The target is a GmrSD restriction endonucleases N-terminal domain-containing protein from Vibrio.

Target sequence: MGKILPRIIKSTASQTFISELVGVRVGYDQSDYPWAKKMLGKFPLPQWQRDSVWTAKQKISLIESAYYGFDLGAIVINTYDHDKKGNLIPFSDCLIDGQQRIGAMLDYIDSKFKVNGYYFNELSRQEQGSFMMRDIGLHKISCFEEEKLKMLYNHLNFSGTNHKESERA

Starting minibinder sequence: GVLELAEEVAELMKGANLTQAQAHEIKHILSKLVNLTKYGVDPDSEEGKEVIKQAKEIIRELKEIVLEHMN

Predicted starting complex, target first:
């Protein structure tokens, strides 16, 4: 009888640049991901992911944290693989955790809100690079079993504790 | 520079006999290169030197993959 829970997900932790996470995917289109509900930037999203929208204040706060050098938390993505016919296996490349953070960063680089009084498109290329080339944690998993992916998604996205504004230091 | 090398790899890819899986891997790596080099960075800064180093490693990897599969 085992006293410990089994390992069900393989993962690798690394660092990447924001530009990698919110950038383009060359040569791909949505037809590569027919199982996806939609794309969030370059990431296909599974049908069972819930839409959850940060407020403008939450999005601005994330971008401020990025400039200040605060930890942004890791983004969790799935790797890709192909079946014997050469087609991408479902759930390849999907975003598992970080939907709101990726959305906020996409909105910012699309100049949909100001930070420190400026839109992203008002910045010089070097100033844009200061944001885009900031490092961020990346956890890459390898899992193509939908029920295990749902379990992981639920643990990462619904286990946190929220604090009221009145509890601020 | 980096853009000329990326164009060279893209041209080699058109001439290569690649499986769909090999093509996907190359597209993934090309995406990394584009996203790494799309935004401006001071080439003399620590960040810029790291970007250039990583870009050169990616290009070398792409050339090896494409050349290994050209028959």
């Amino acid at each position: 009888m085992g006293k410990i829970l089994p390992r069900i997900i393989k993962s690798t932790a690394s660092q990447t640049f924001i530009s990698e996470l919110v950038g383009v995917r060359v040569g791909y289109d949505q037809s590569d991901y027919p199982w996806a509900k939609k794309m969030l930037g370059k990431f296909p999203l599974p049908q069972w992911q819930r839409d959850s929208v940060w407020t403008a204040k939450q999005k601005i706060s994330l971008i401020e944290s990025a400039y200040y050098g605060f930890d942004l938390g890791a983004i969790v993505i799935n790797t890709y693989d192909h079946d014997k016919k050469g087609n991408l296996i479902p759930f390849s490349d999907c975003l598992i955790d970080g939907q709101q953070r990726i959305g906020a960063m996409l909105d910012y680089i699309d100049s949909k809100f100001k930070v420190n009084g400026y839109y992203f498109n008002e910045l010089s290329r070097q100033e844009q690079g200061s944001f885009m080339m900031r490092d961020i944690g990346l956890h890459k998993i390898s899992c193509f079993e939908e029920e295990k992916l749902k379990m992981l998604y639920n643990h990462l996205n619904f286990s946190g504790t929220n604090h009221k504004e009145s509890e601020r230091a | 520079g980096v853009l000329e090398l990326a164009e060279e790899v893209a041209e080699l890819m058109k001439g290569a006999n690649l499986t769909q899986a090999q093509a996907h891997e190359i597209k993934h790596i090309l995406s990394k290169l584009v996203n790494l080099t799309k935004y401006g960075v001071d080439p003399d800064s620590e960040e810029g030197k790291e970007v250039i180093k990583q870009a050169k490693e990616i290009i070398r990897e792409l050339k090896e993959i494409v050349l290994e599969h050209m028959n």

All structures and changes in binding described here are computed predictions; none has been measured.

The first mutant carries E25D, in the binder's second helix, where Glu25 only grazes target Tyr80. This variant is predicted to bind less strongly than the starting design, which remains the current lead. Asp25 hydrogen-bonds to Tyr80 and binder Gln20 gains contacts, but links to target His82, Ser19 and Phe17 are lost elsewhere. In this design, the shorter acid may earn its bond at the expense of the helix's overall fit.

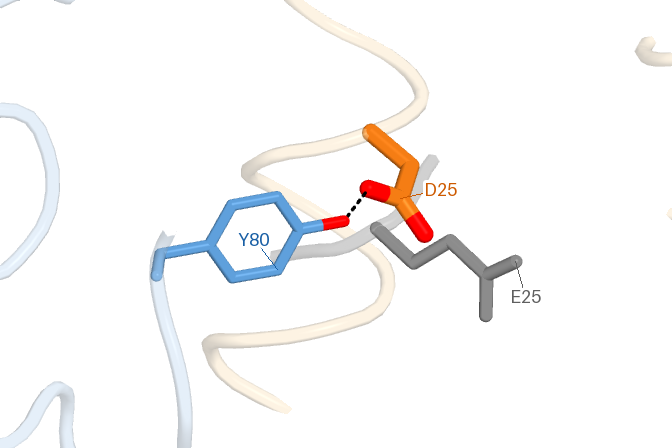
E25D beside target Tyr80, with the old side chain in gray, the new one in orange and the target in blue. Here and below, any dashes link polar atoms that lie close in one sampled model; only those that persist from model to model count as bonds in the text.

Next come A21L, H24Y and N35G, all in helix 2. Ala21 rests on target His82; His24 hydrogen-bonds to target Tyr28 and touches Tyr80, His82 and Leu88; Asn35 bonds to target Ser19 and the Val24 backbone. If these changes go ahead, the current lead is expected to be much the better binder. The mutant cannot be placed reliably on the target. Crowding at one end of the helix and a flexible glycine at the other are both plausible causes.

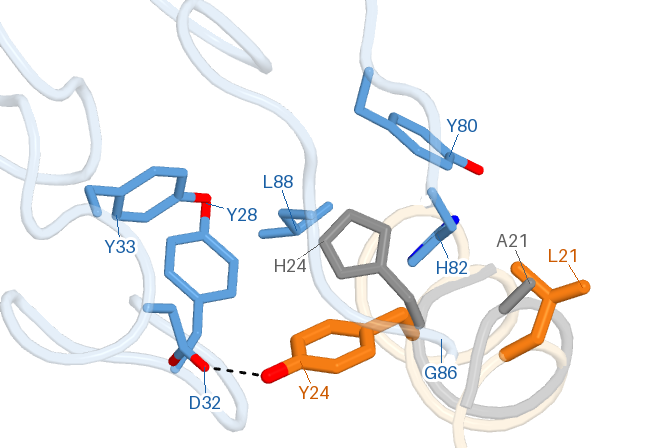
H24Y and A21L with target Tyr28, Tyr80, His82 and Leu88.

Another mutant combines K32S, Y39Q and H69Q. Lys32 skims target Glu20, Tyr39 lies against target Ser19, Phe120, Gln128 and Met132, and His69, in helix 3, has no lasting contact. With these changes, the binder is predicted to bind far worse. No dependable bound arrangement emerges. Removing the aromatic ring from a partly hydrophobic patch is the likeliest cause, though it is not tested alone.

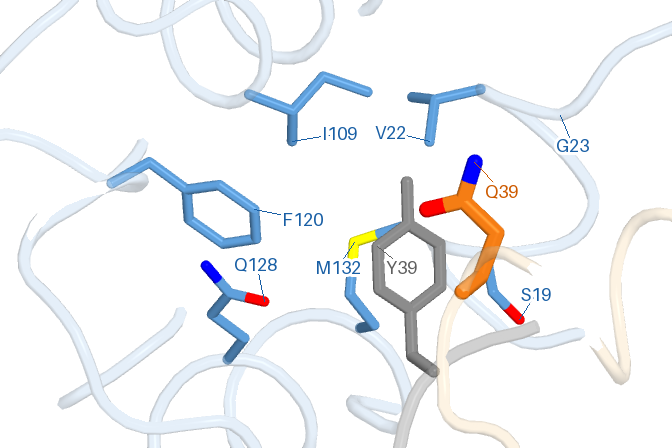
Y39Q with target Ser19, Phe120, Gln128 and Met132.

N35Q, L36K and D42F alter the end of helix 2 and the following loop. Asn35 contacts target Ser19, Gly23 and Val24, Leu36 leans on target Phe17, and Asp42 just reaches target Gln126. Modelled binding afterward is about the same, and the changes are not kept. Gln35 preserves the bond to the Val24 backbone, Lys36 leaves Phe17, and Phe42 settles on Gln126. Gains and losses may cancel.

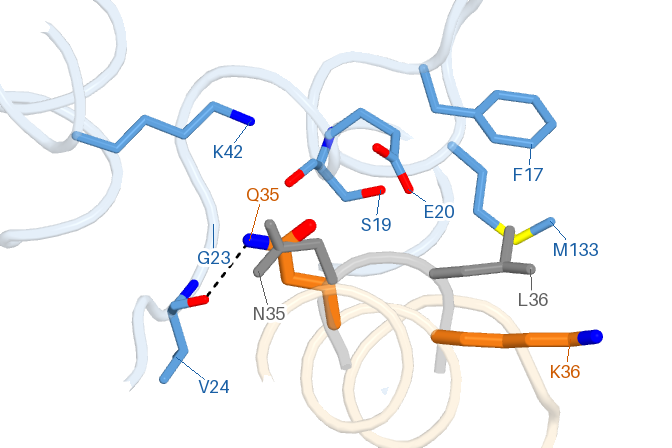
N35Q and L36K with target Phe17, Ser19, Gly23 and Val24.

H24W enlarges the binder histidine that sits among target Tyr28, Tyr80, His82 and Leu88. The variant is expected to bind about as strongly as the current lead, which stays. Trp24 touches Tyr80 and Leu88 but gives up the hydrogen bond to Tyr28. That bond appears dispensable, perhaps because a broad ring still covers the hydrophobic surface.

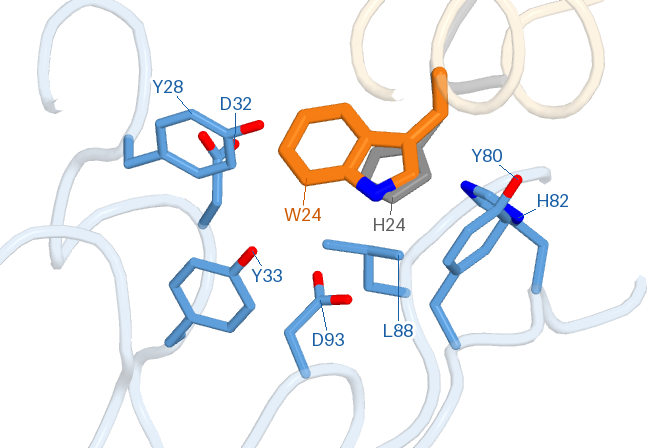
H24W among target Tyr28, Tyr80, His82 and Leu88.

K27R falls midway along helix 2, where Lys27 lies across target Gly27 and Tyr28. If it goes ahead, the current lead is predicted to be outperformed by a wide margin, so this mutant replaces it. Arg27 keeps both contacts and adds a salt bridge to target Asp32. The binder shifts, bringing its Ala6 onto target Val26 and its Thr19 and Gln20 onto target Gly86, while its Leu36 leaves target Phe17. The charge pair and the new seating probably both contribute.

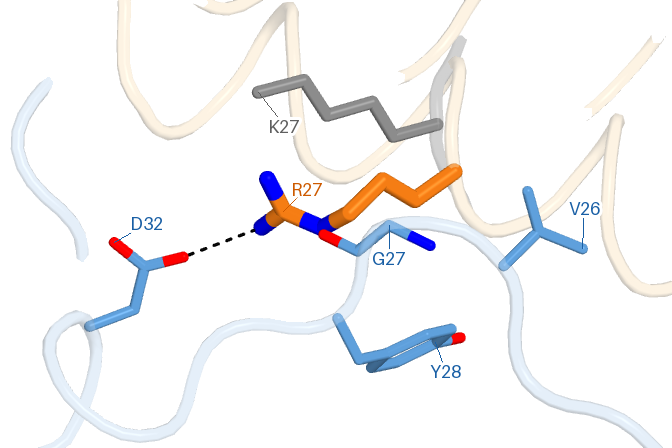
K27R with target Gly27, Tyr28 and Asp32.

E7K reverses a charge in helix 1, where Glu7 brushes target Val26. Once it is made, the binder is expected to bind far worse than the current lead. Lys7 finds no stable partner, and the newly gained contacts with target Val26 and Gly86 disappear. The loss seems tied to that seating, although the local contacts do not explain why it is disturbed.

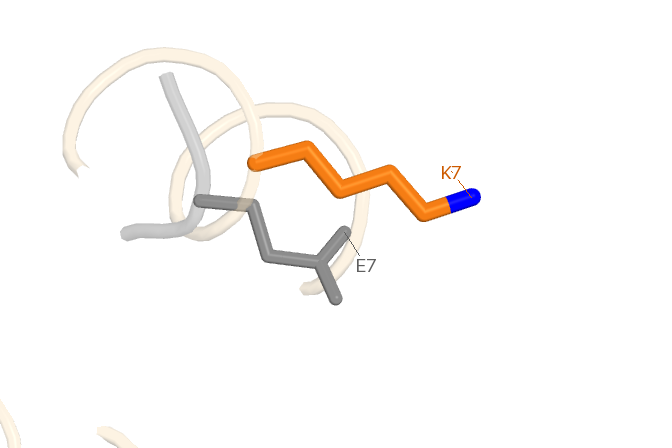
E7K, with the old binder laid onto the new pose and no target residue near enough to draw.

H28E, S31F and K32Y sit together in helix 2. His28 hydrogen-bonds to target Tyr28, Ser31 bonds to the backbone of target Val26, and Lys32 rests on target Glu20. Computed binding after these changes is stronger, and all three join K27R in the current lead. Glu28 keeps the Tyr28 bond and forms a salt bridge with target Lys42. Phe31 spreads over target Ser19, Glu20, Gly23, Val24, Arg25, Tyr28 and Lys42, while Tyr32 stays on Glu20. The ring's coverage and the added charge pair could each help, but their shares cannot be separated.

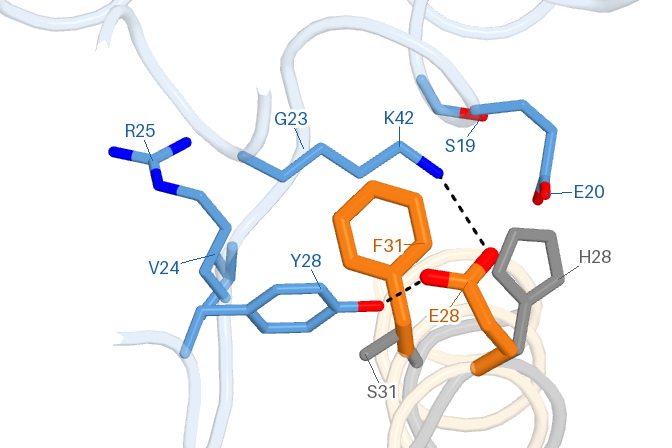
S31F and H28E with target Glu20, Val24, Arg25, Tyr28 and Lys42.

The next mutant has Q20G, A21E and F31H. Gln20 and Ala21 open helix 2 with backbone bonds to target Gly86, Gln20 also holds target Asn87 and Leu88, and Phe31 covers the patch around target Val24. This variant is predicted to bind less strongly than the current lead. Gly20 and Glu21 bond through their backbones to target His82 instead, and His31 hydrogen-bonds to the backbone of target Ser19, Glu20 and Val24. Releasing the Gly86 loop may be the cost, though the ring swap cannot be excluded from this mutant alone.

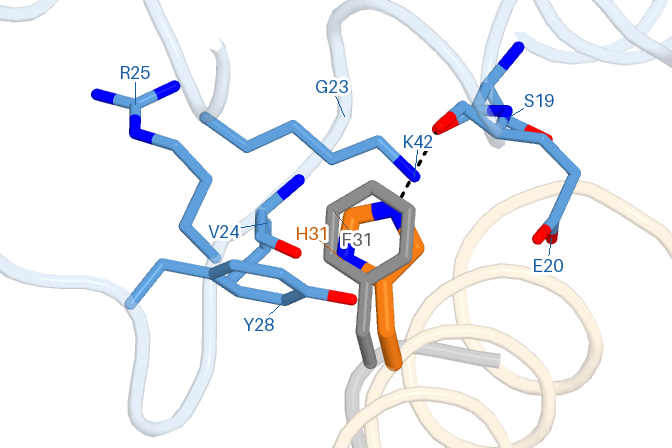
F31H with target Ser19, Glu20, Val24, Arg25 and Tyr28.

E7K returns, now on the current lead containing Phe31, with Glu7 still at the edge of target Val26. If it goes ahead, the current lead is expected to be roughly matched, so it is not adopted. Lys7 grazes Val26 and no other contacts change. The earlier penalty evidently depends on context, and the broader helix 2 interface may now hold the binder in place.

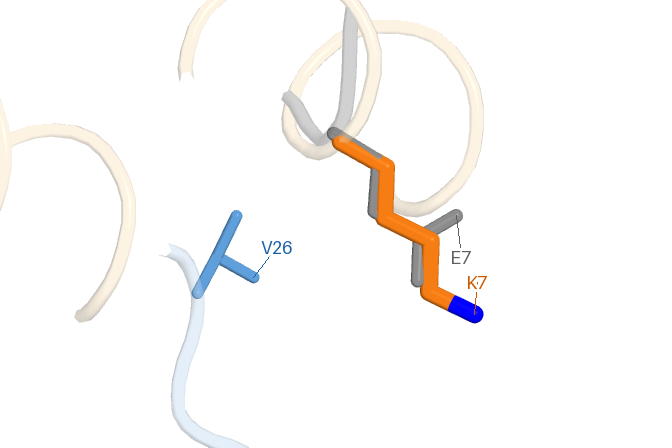
E7K beside target Val26.

G40V adds a branched side chain in the loop after helix 2, where Gly40 scarcely meets target Met133. With it, the binder is predicted to bind worse. Val40 presses on Met133, but binder Tyr39 loses its own contact with that methionine. A side chain this bulky may displace a more useful aromatic contact or strain the turn.

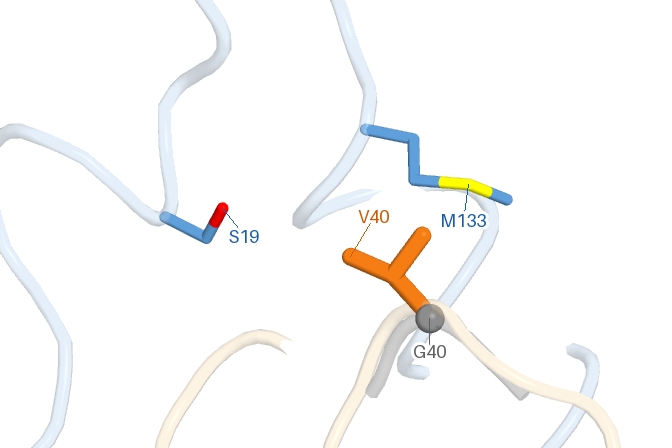
G40V with target Ser19 and Met133.

R27K, F31H and L62N follow. Arg27 pairs with target Asp32, Phe31 covers the target's Val24 patch, and Leu62, in helix 3, makes no regular target contact. Predicted binding afterward is about the same, and the current lead stays. Lys27 now reaches Asp32 too, suggesting that the salt bridge matters more than which base supplies it. His31 again bonds to the target backbone, perhaps offsetting binder Glu28's lost links to target Tyr28 and Lys42. Its tolerance here points toward Q20G or A21E as the source of the earlier drop.

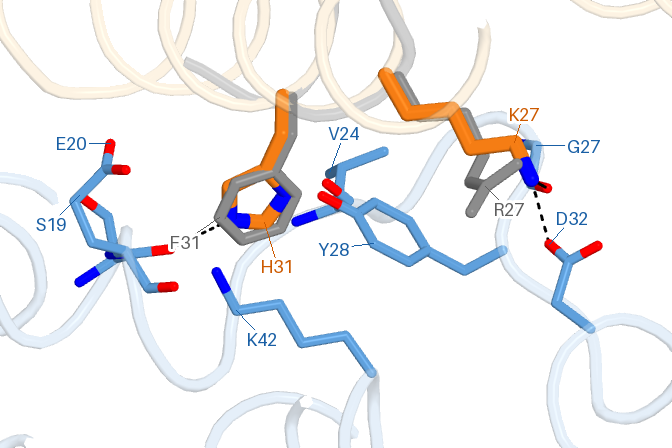
F31H and R27K with target Ser19, Glu20, Val24, Tyr28 and Asp32.

N35Y replaces the helix 2 asparagine that touches target Gly23 and hydrogen-bonds to the backbone of target Val24. The variant is expected to bind far less strongly. Tyr35 bonds to target Ser19 instead, and distant contacts with target Gly86 are lost. Since glutamine kept the Val24 bond in a tolerated mutant, the site seems to suit an amide, whereas a large ring may lever the helix out of position.

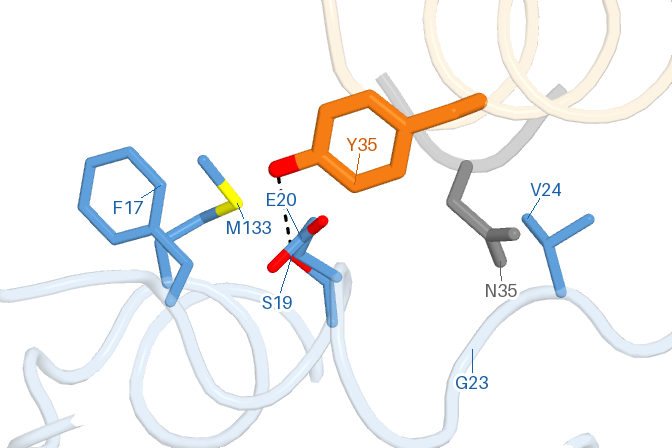
N35Y with target Ser19, Glu20, Gly23 and Val24.

L30M changes a helix 2 leucine that lightly touches target Val26. If it goes ahead, the current lead is predicted to be about equalled, and so it stays. Met30 is just as peripheral, though binder Arg27 gains a backbone bond to target Tyr28. Exchanging similar hydrophobic side chains at this margin appears to matter little.

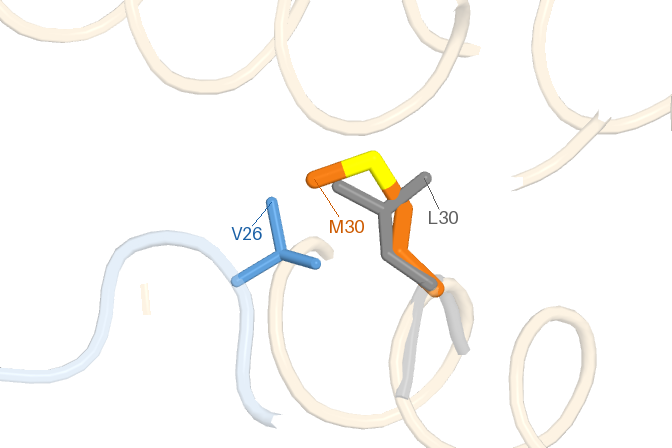
L30M beside target Val26.

E7K is then combined with E57D and M70L. Glu7 skims target Val26, while Glu57 and Met70, in helix 3, have no persistent target partners. With these changes, the binder is expected to bind about equally well, and none is kept. Contacts are unchanged, as fits one peripheral charge reversal and two conservative swaps outside the interface.

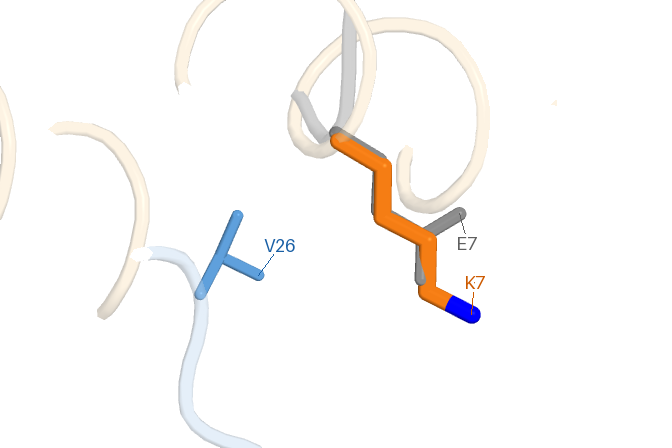
E7K near target Val26.

Another mutant carries R27T, T37Y and V41D. Arg27 forms the salt bridge to target Asp32, while Thr37 and Val41, around the end of helix 2, bond through their backbones to target Arg125. Modelled binding after these changes is weaker. Both backbone bonds survive, but Thr27 touches only target Gly27 and Tyr28, and binder Ala6 and Ala10 leave target Val26. Losing the long, positive side chain is the likeliest cause, though the other changes may contribute.

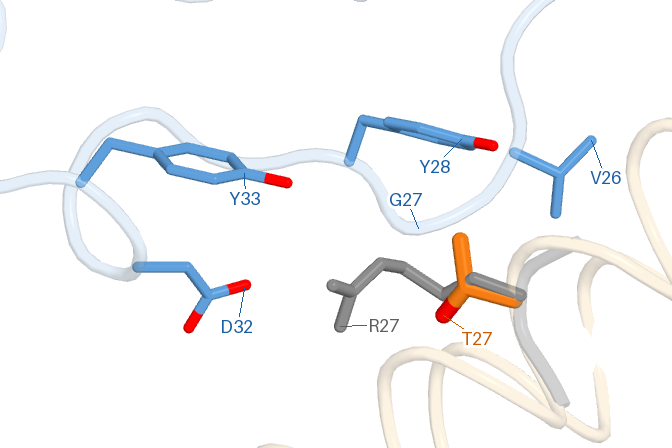
R27T with target Val26, Gly27, Tyr28 and Asp32.

G1S, G40A and L67K come next. Gly1, at the binder's tip, and Leu67, in helix 3, do not engage the target, and Gly40 just brushes target Met133. The variant is predicted to bind about as strongly and is set aside. Ala40 meets Met133 without dislodging binder Tyr39, suggesting room for a methyl group where valine is too large.

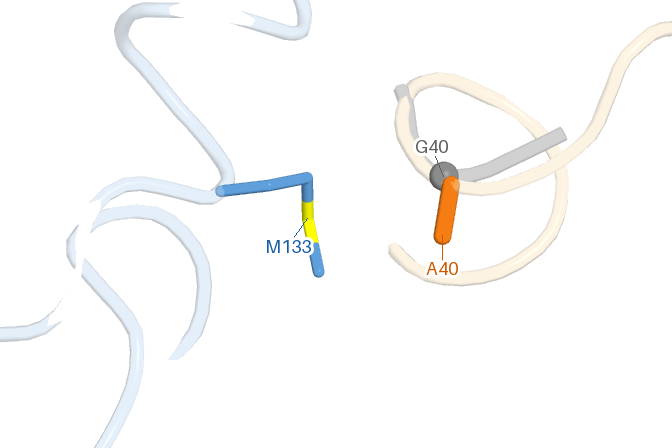
G40A beside target Met133.

E25D, Y39W and K56E are tried together. Glu25 and, in helix 3, Lys56 have no steady partners in the current lead, while Tyr39 lies on target Gln128, Gly129, Met132 and Met133. If these go ahead, the current lead is expected to be roughly matched, and it is retained. Trp39 covers much the same patch, trading Gly129 for target Phe120, so either ring seems to serve. Asp25 again bonds to target Tyr80, with no evident net benefit.

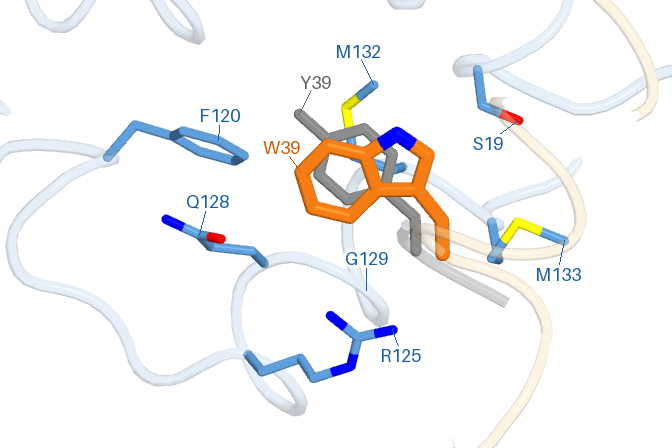
Y39W with target Phe120, Gln128, Met132 and Met133.

The best design overall carries K27R, H28E, S31F and K32Y. Its interface is confidently modelled, and it is predicted to bind far better than the start.

Final sequence: GVLELAEEVAELMKGANLTQAQAHEIREILFYLVNLTKYGVDPDSEEGKEVIKQAKEIIRELKEIVLEHMN

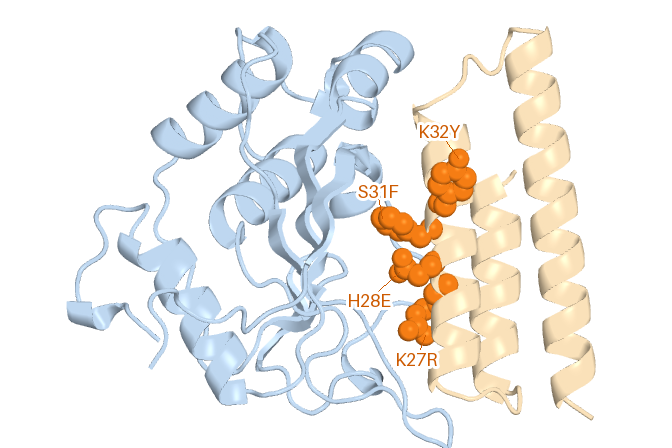
The final complex, with the target in pale blue, the binder in pale orange and side chains that differ from the start as orange spheres.

The predictions favor a binder whose second helix is held at the middle and at both ends. In the middle, they favor a long, positive side chain at position 27 that reaches target Asp32, and a ring at 31, phenylalanine or possibly histidine, over the target surface around Glu20 and Tyr28. Binder Glu28 can pair with target Lys42, though that pair does not appear essential. Position 35 is best served by an amide bonded to the backbone of target Val24. At one end, binder Gln20 and Ala21 hold the target's Gly86 loop, beside a ring at 24 that covers target Tyr80 and Leu88. At the other, an aromatic residue at 39 lies on target Met132 and Met133, with glycine or alanine at 40.

The predictions argue against tyrosine at 35 and valine at 40. Less certainly, because the changes came in groups, they disfavor a short neutral residue at 27, glycine at 20 or 35, and removal of the ring at 39. Changes in helices 1 and 3 bring no predicted gain, and an added contact tends not to help when it costs established ones elsewhere.